User: The target is an HPt domain-containing protein from Nitrospira.

Target sequence: MMHHHAEPGSDKIPVRIDSSLEAIIPGFLANRQRDLTTIESCLKQGDLNTIRMLGHRMKGDGGGYGFDQISVIGDQLERAAMAHNLSALQDHLKGLKDFLARVEIVYIH

Starting nanobody, numbered sequentially along the chain: QVQLVESGGGSVQAGGSLRLSCAASGVTSNIKNMGWFRQAPGKQREFVAAIKVSTGATYYADSVKGRFTITRDNAKNTMYLQMDSLKPEDTAVYYCNAVVVGDDGYEDYYWGQGTQVTVSS

Reply: All structures and binding effects here are model predictions, and experiments might show otherwise.

User: The first step is Y59Q, in the binder's CDR2, where the tyrosine rests against target A23. What happens?

Reply: The design ranks lower, so the starting nanobody remains the parent. The variant cannot be placed reliably on the target, which leaves the cause uncertain.

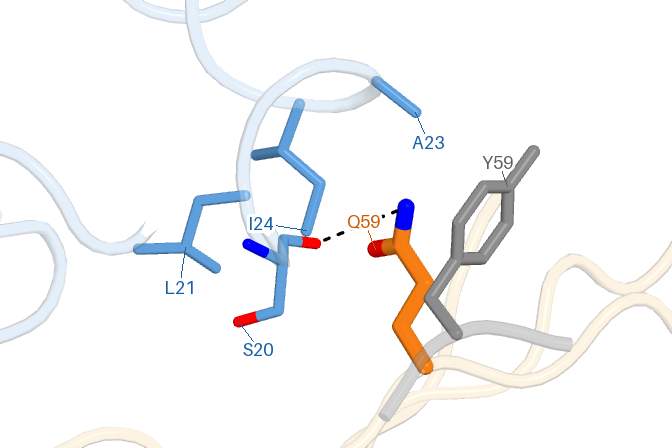
Y59Q near target S20, L21, A23 and I24, with the old side chain gray, the new one orange and target residues blue. Only one of the repeated predictions is pictured each time, with dashes for its possible hydrogen bonds; only those that persist from model to model count as bonds in the text.

User: What if Y59S replaces that same tyrosine beside target A23?

Reply: The score is about level, and the parent stays. Serine only grazes target S20, while binder V99 gains contact with target I24 and CDR3 loses contacts with target R34 and D35. The aromatic ring seems dispensable.

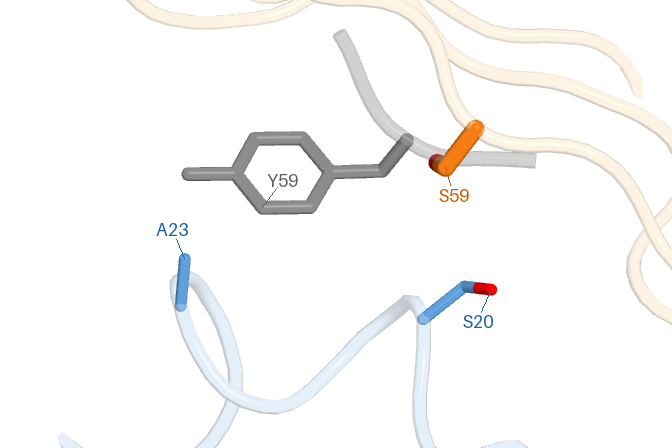
Y59S with target S20 and A23.

User: In CDR1, N33 only brushes target A23 and I24. How does N33W fare?

Reply: It is predicted to boost binding greatly and becomes the parent. Tryptophan lies against target L21, A23 and I24, probably covering a hydrophobic patch that the small, polar asparagine leaves exposed. Binder V99 also gains contact with target I24.

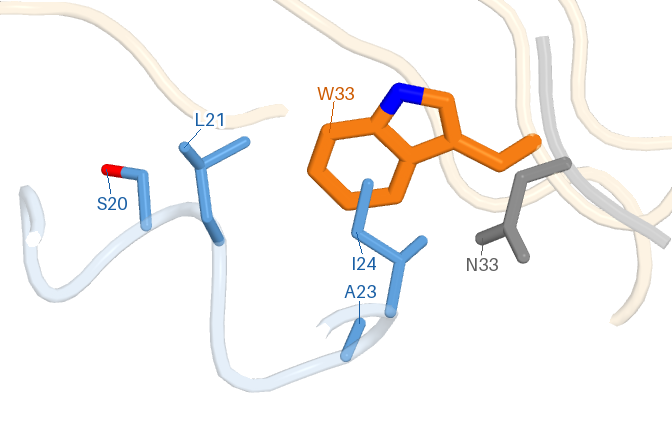
N33W with target S20, L21, A23 and I24.

User: N97, in CDR3, sits against target Y65 and hydrogen-bonds to it. What does N97Y do?

Reply: The predicted effect is strongly negative, so N97 stays. No dependable pose emerges; the ring may be too large for this site.

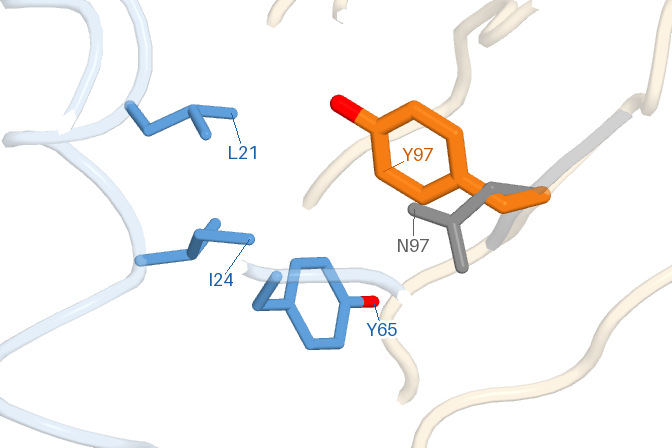
N97Y, overlaid on the parent's pose, with target L21, I24 and Y65.

User: Next, N97F changes that partner of target Y65, along with G105E, where the CDR3 glycine lightly touches target N31 and R34.

Reply: The pair ranks far lower and is dropped. The binding pose is uncertain, and the two replacements' effects cannot be separated.

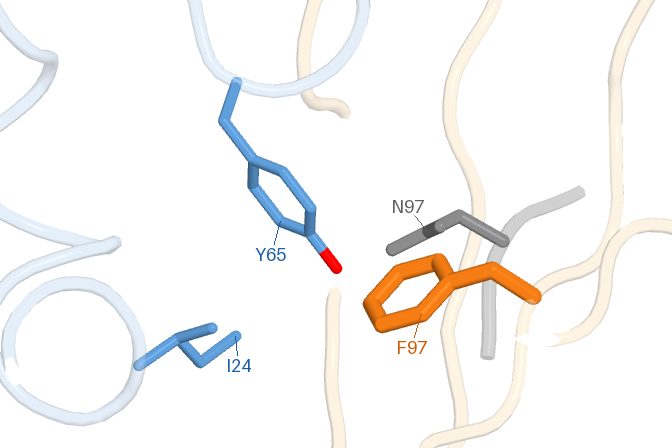
N97F with target I24 and Y65.

User: And G105R alone, at that glycine skirting target N31 and R34?

Reply: The ranking is essentially unchanged, and the parent stands. Arginine merely grazes target R34, suggesting that this position tolerates a long side chain but gains little from it.

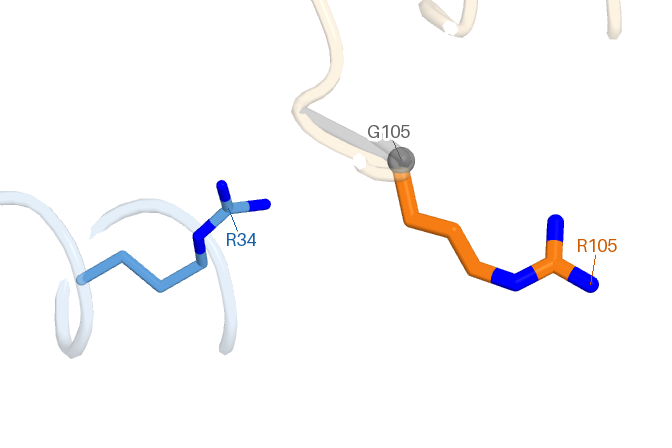
G105R with target R34.

User: Now N97F comes with D108Y, also in CDR3. N97 hydrogen-bonds to target Y65, and D108 forms a salt bridge with target R57.

Reply: The modelled interface deteriorates sharply, and neither is kept. F97 meets target I24 instead of Y65, and Y108 hardly reaches target R57. Binder W33 and V99 lose target L21 and I24, respectively. Both crowding and the lost polar bonds could contribute.

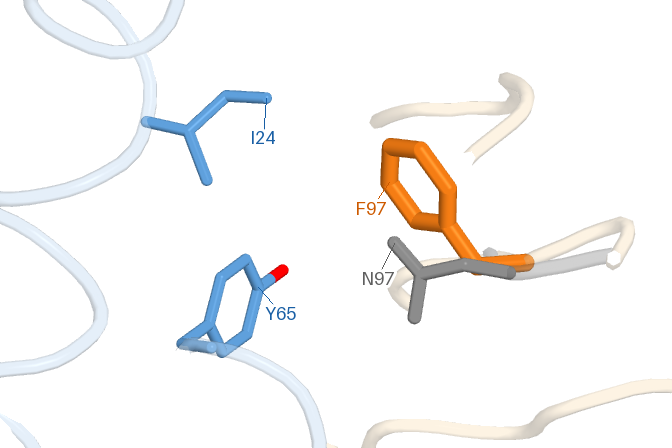
N97F with target I24 and Y65.

User: What about V99H, at the CDR3 valine lying against target I24?

Reply: It is predicted to diminish binding greatly, so valine stays. The pose is unreliable, but a polar ring plausibly suits the isoleucine's hydrocarbon surface poorly.

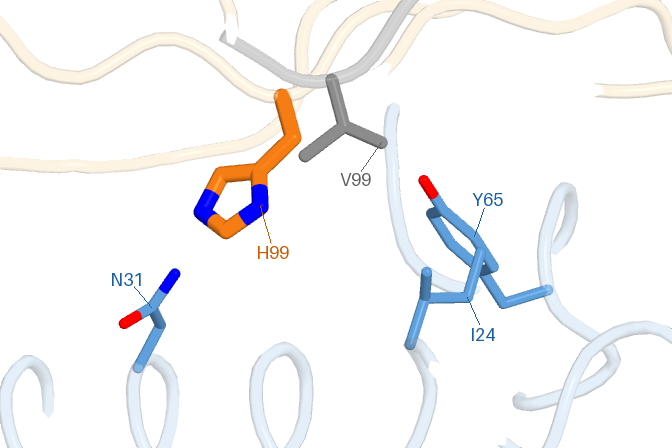
V99H with target I24, N31 and Y65.

User: E107, in CDR3, touches target G27, and its backbone hydrogen-bonds to target N31. How does E107Y compare?

Reply: It is inferior by the score and is set aside. Tyrosine keeps both contacts and adds target I24. However, binder D108 loses its salt bridge with target R57, and binder Y109 loses contacts with target N31 and D61 while gaining a bond to the I24 backbone. Disturbing these neighbours may cost more than the ring adds.

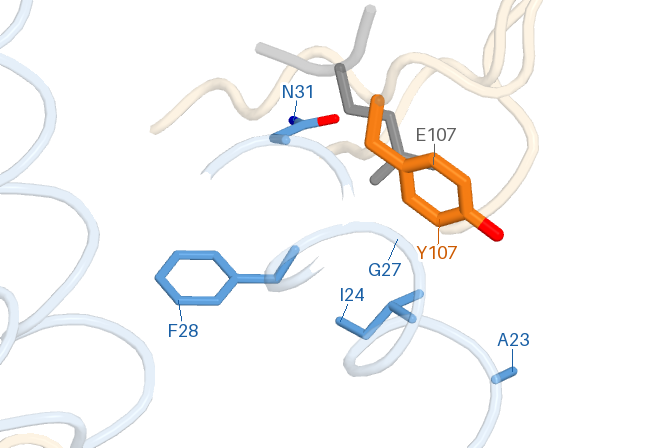
E107Y with target I24, G27, F28 and N31.

User: What does N97W do at the asparagine bonded to target Y65?

Reply: It ranks far lower and is discarded. Tryptophan still hydrogen-bonds to target Y65 and also reaches I24, but binder W33 again loses target L21, and V99 loses target I24. Every design with an aromatic at 97 scores poorly, which points to excess bulk.

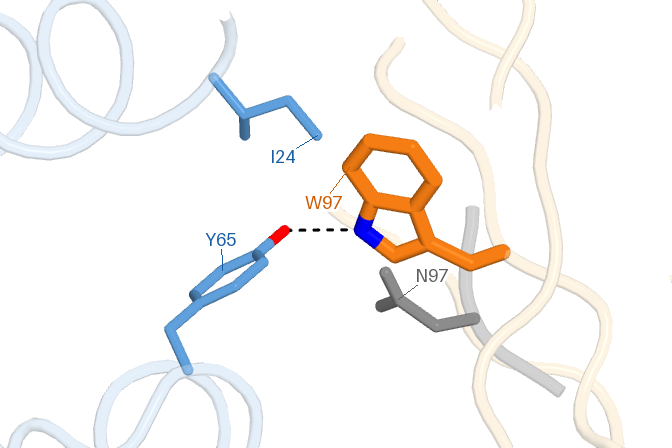
N97W with target I24 and Y65.

User: Y109, in CDR3, nestles against target F28, D61 and Y65, hydrogen-bonding to N31 and the F28 backbone. What about Y109K?

Reply: The predicted effect is heavily negative, and the parent holds. Without a trustworthy pose, I can only infer that a flexible, charged lysine cannot replace a ring among the target's aromatics.

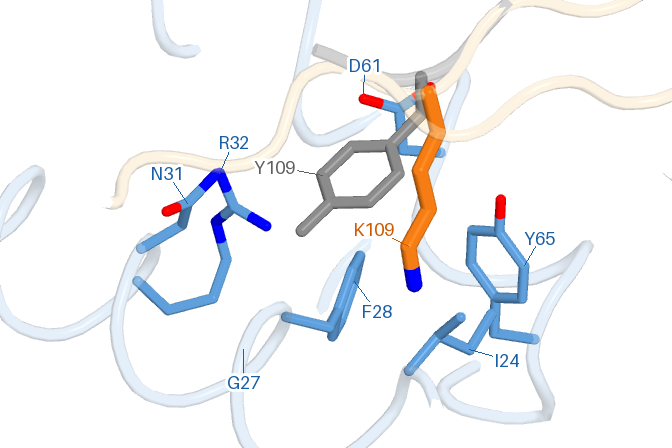
Y109K, overlaid on the parent's pose, with target F28, N31, D61 and Y65.

User: And V99I, at the valine touching target I24?

Reply: The modelled interface improves, making this the parent. Isoleucine keeps that contact, and its extra carbon probably fills the space better while staying nonpolar. Binder Y60 regains a backbone hydrogen bond to target S20, although binder Y109 loses its hydrogen bonds to target F28 and N31.

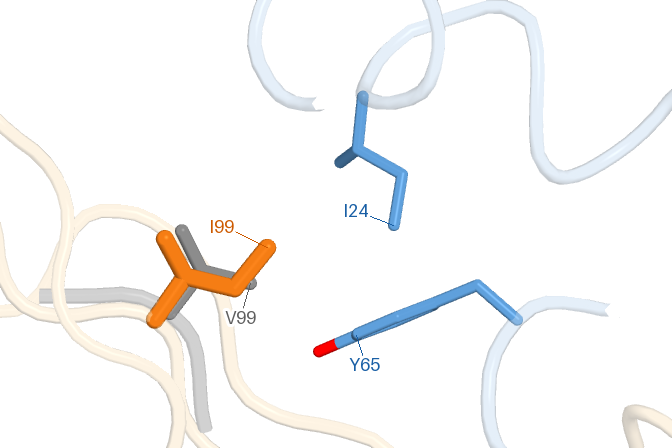
V99I with target I24 and Y65.

User: E107D shortens the residue whose backbone bonds to target N31. What follows?

Reply: It is far inferior by the score, so glutamate stays. That bond survives, and binder Y109 gains others, but binder Y60, D104 and Y106 lose hydrogen bonds to target S20, R34 and D35, respectively. The shorter side chain may shift the loop; charge alone appears insufficient.

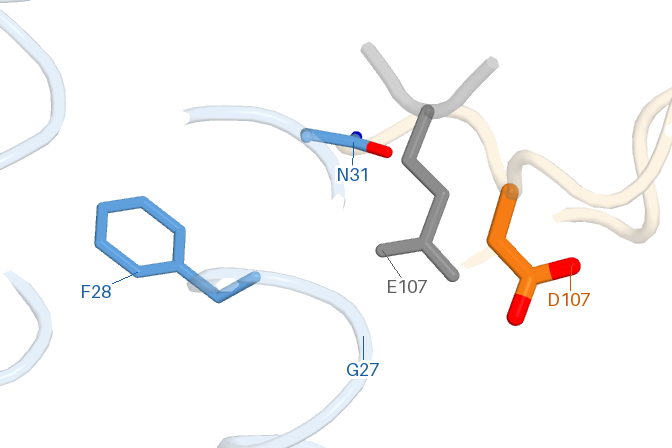
E107D with target G27, F28 and N31.

User: The next step combines K52T and Y59Q in CDR2. K52 has no consistent target contact, and Y59 now only skims target S20 and A23.

Reply: Together they are predicted to boost binding, and both enter the parent. Q59 settles against target S20, while T52 makes no lasting contact. Y59Q alone ranks lower in the starting design, so context seems to matter, but neither replacement can be credited individually.

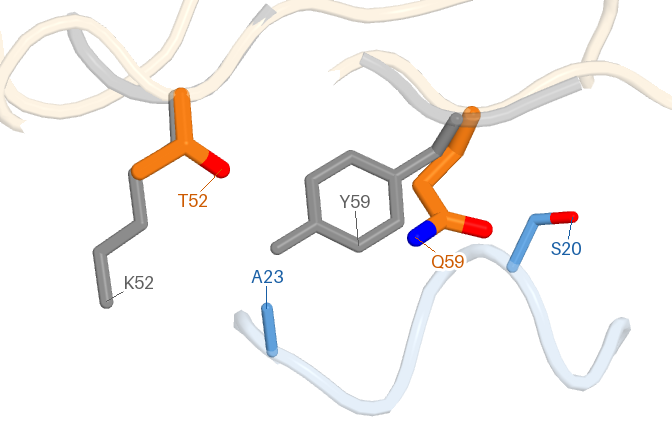
Y59Q and K52T with target S20 and A23.

User: What about G105N with Y109G? G105 brushes target N31 and R34, while Y109 lies against target F28, D61 and Y65.

Reply: The modelled interface deteriorates greatly, and both are dropped. N105 makes no stable contact, G109 scarcely reaches target Y65, and binder D104 loses its bonds to target R34. The missing ring is a likely cause, given Y109K, though this pair does not isolate it.

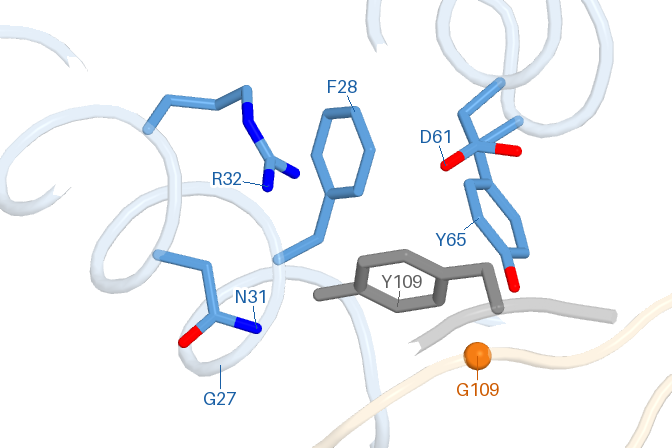
Y109G with target F28, N31, D61 and Y65.

User: And E107M with D108E? E107 touches target G27 and bonds to N31 through its backbone; D108 now only grazes target R57.

Reply: The pair ranks much lower, leaving the parent unchanged. M107 keeps the backbone bond but loses target G27, and E108 does little more with target R57. Binder Y60 and D104 lose backbone bonds to target S20 and R34. Either replacement might unsettle the loop.

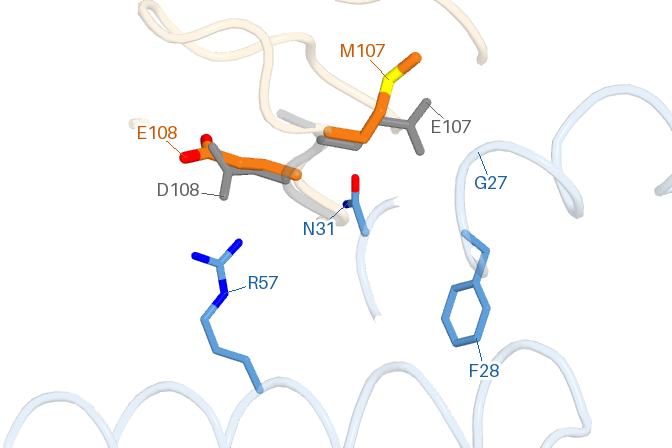
E107M and D108E with target G27, N31 and R57.

User: Which design is best overall?

Reply: The one carrying N33W, K52T, Y59Q and V99I, which ranks far higher than the start and has a confidently predicted interface.

Its sequence is: QVQLVESGGGSVQAGGSLRLSCAASGVTSNIKWMGWFRQAPGKQREFVAAITVSTGATQYADSVKGRFTITRDNAKNTMYLQMDSLKPEDTAVYYCNAIVVGDDGYEDYYWGQGTQVTVSS

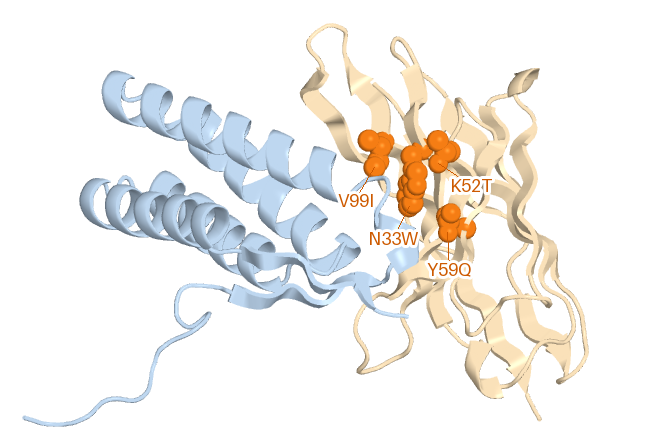
The final complex, with the target pale blue, the binder pale orange and side chains that differ from the start as orange spheres.

User: What does this target want from a binder?

Reply: The predictions favor nonpolar cover for target L21 and I24, from a large aromatic at binder 33 and a branched aliphatic at 99. Around target Y65, they favor a small hydrogen-bonding residue at binder 97 and tyrosine at 109, which also meets target F28 and D61.

In CDR3, glutamate is preferred at 107, beside target G27 and N31. Binder D104 pairs with target R34, and Y106 bonds to target D35. Framework residues F37, F47 and W111 add aromatic contacts, while Q44 and Y60 supply hydrogen bonds, though none of these seven is varied here. Binder 105 seems more tolerant, and 59 depends on context.

The predictions argue against aromatics at binder 97, histidine at 99, removing the ring at 109, and replacements at 107 that keep a local contact while disturbing the rest of the loop.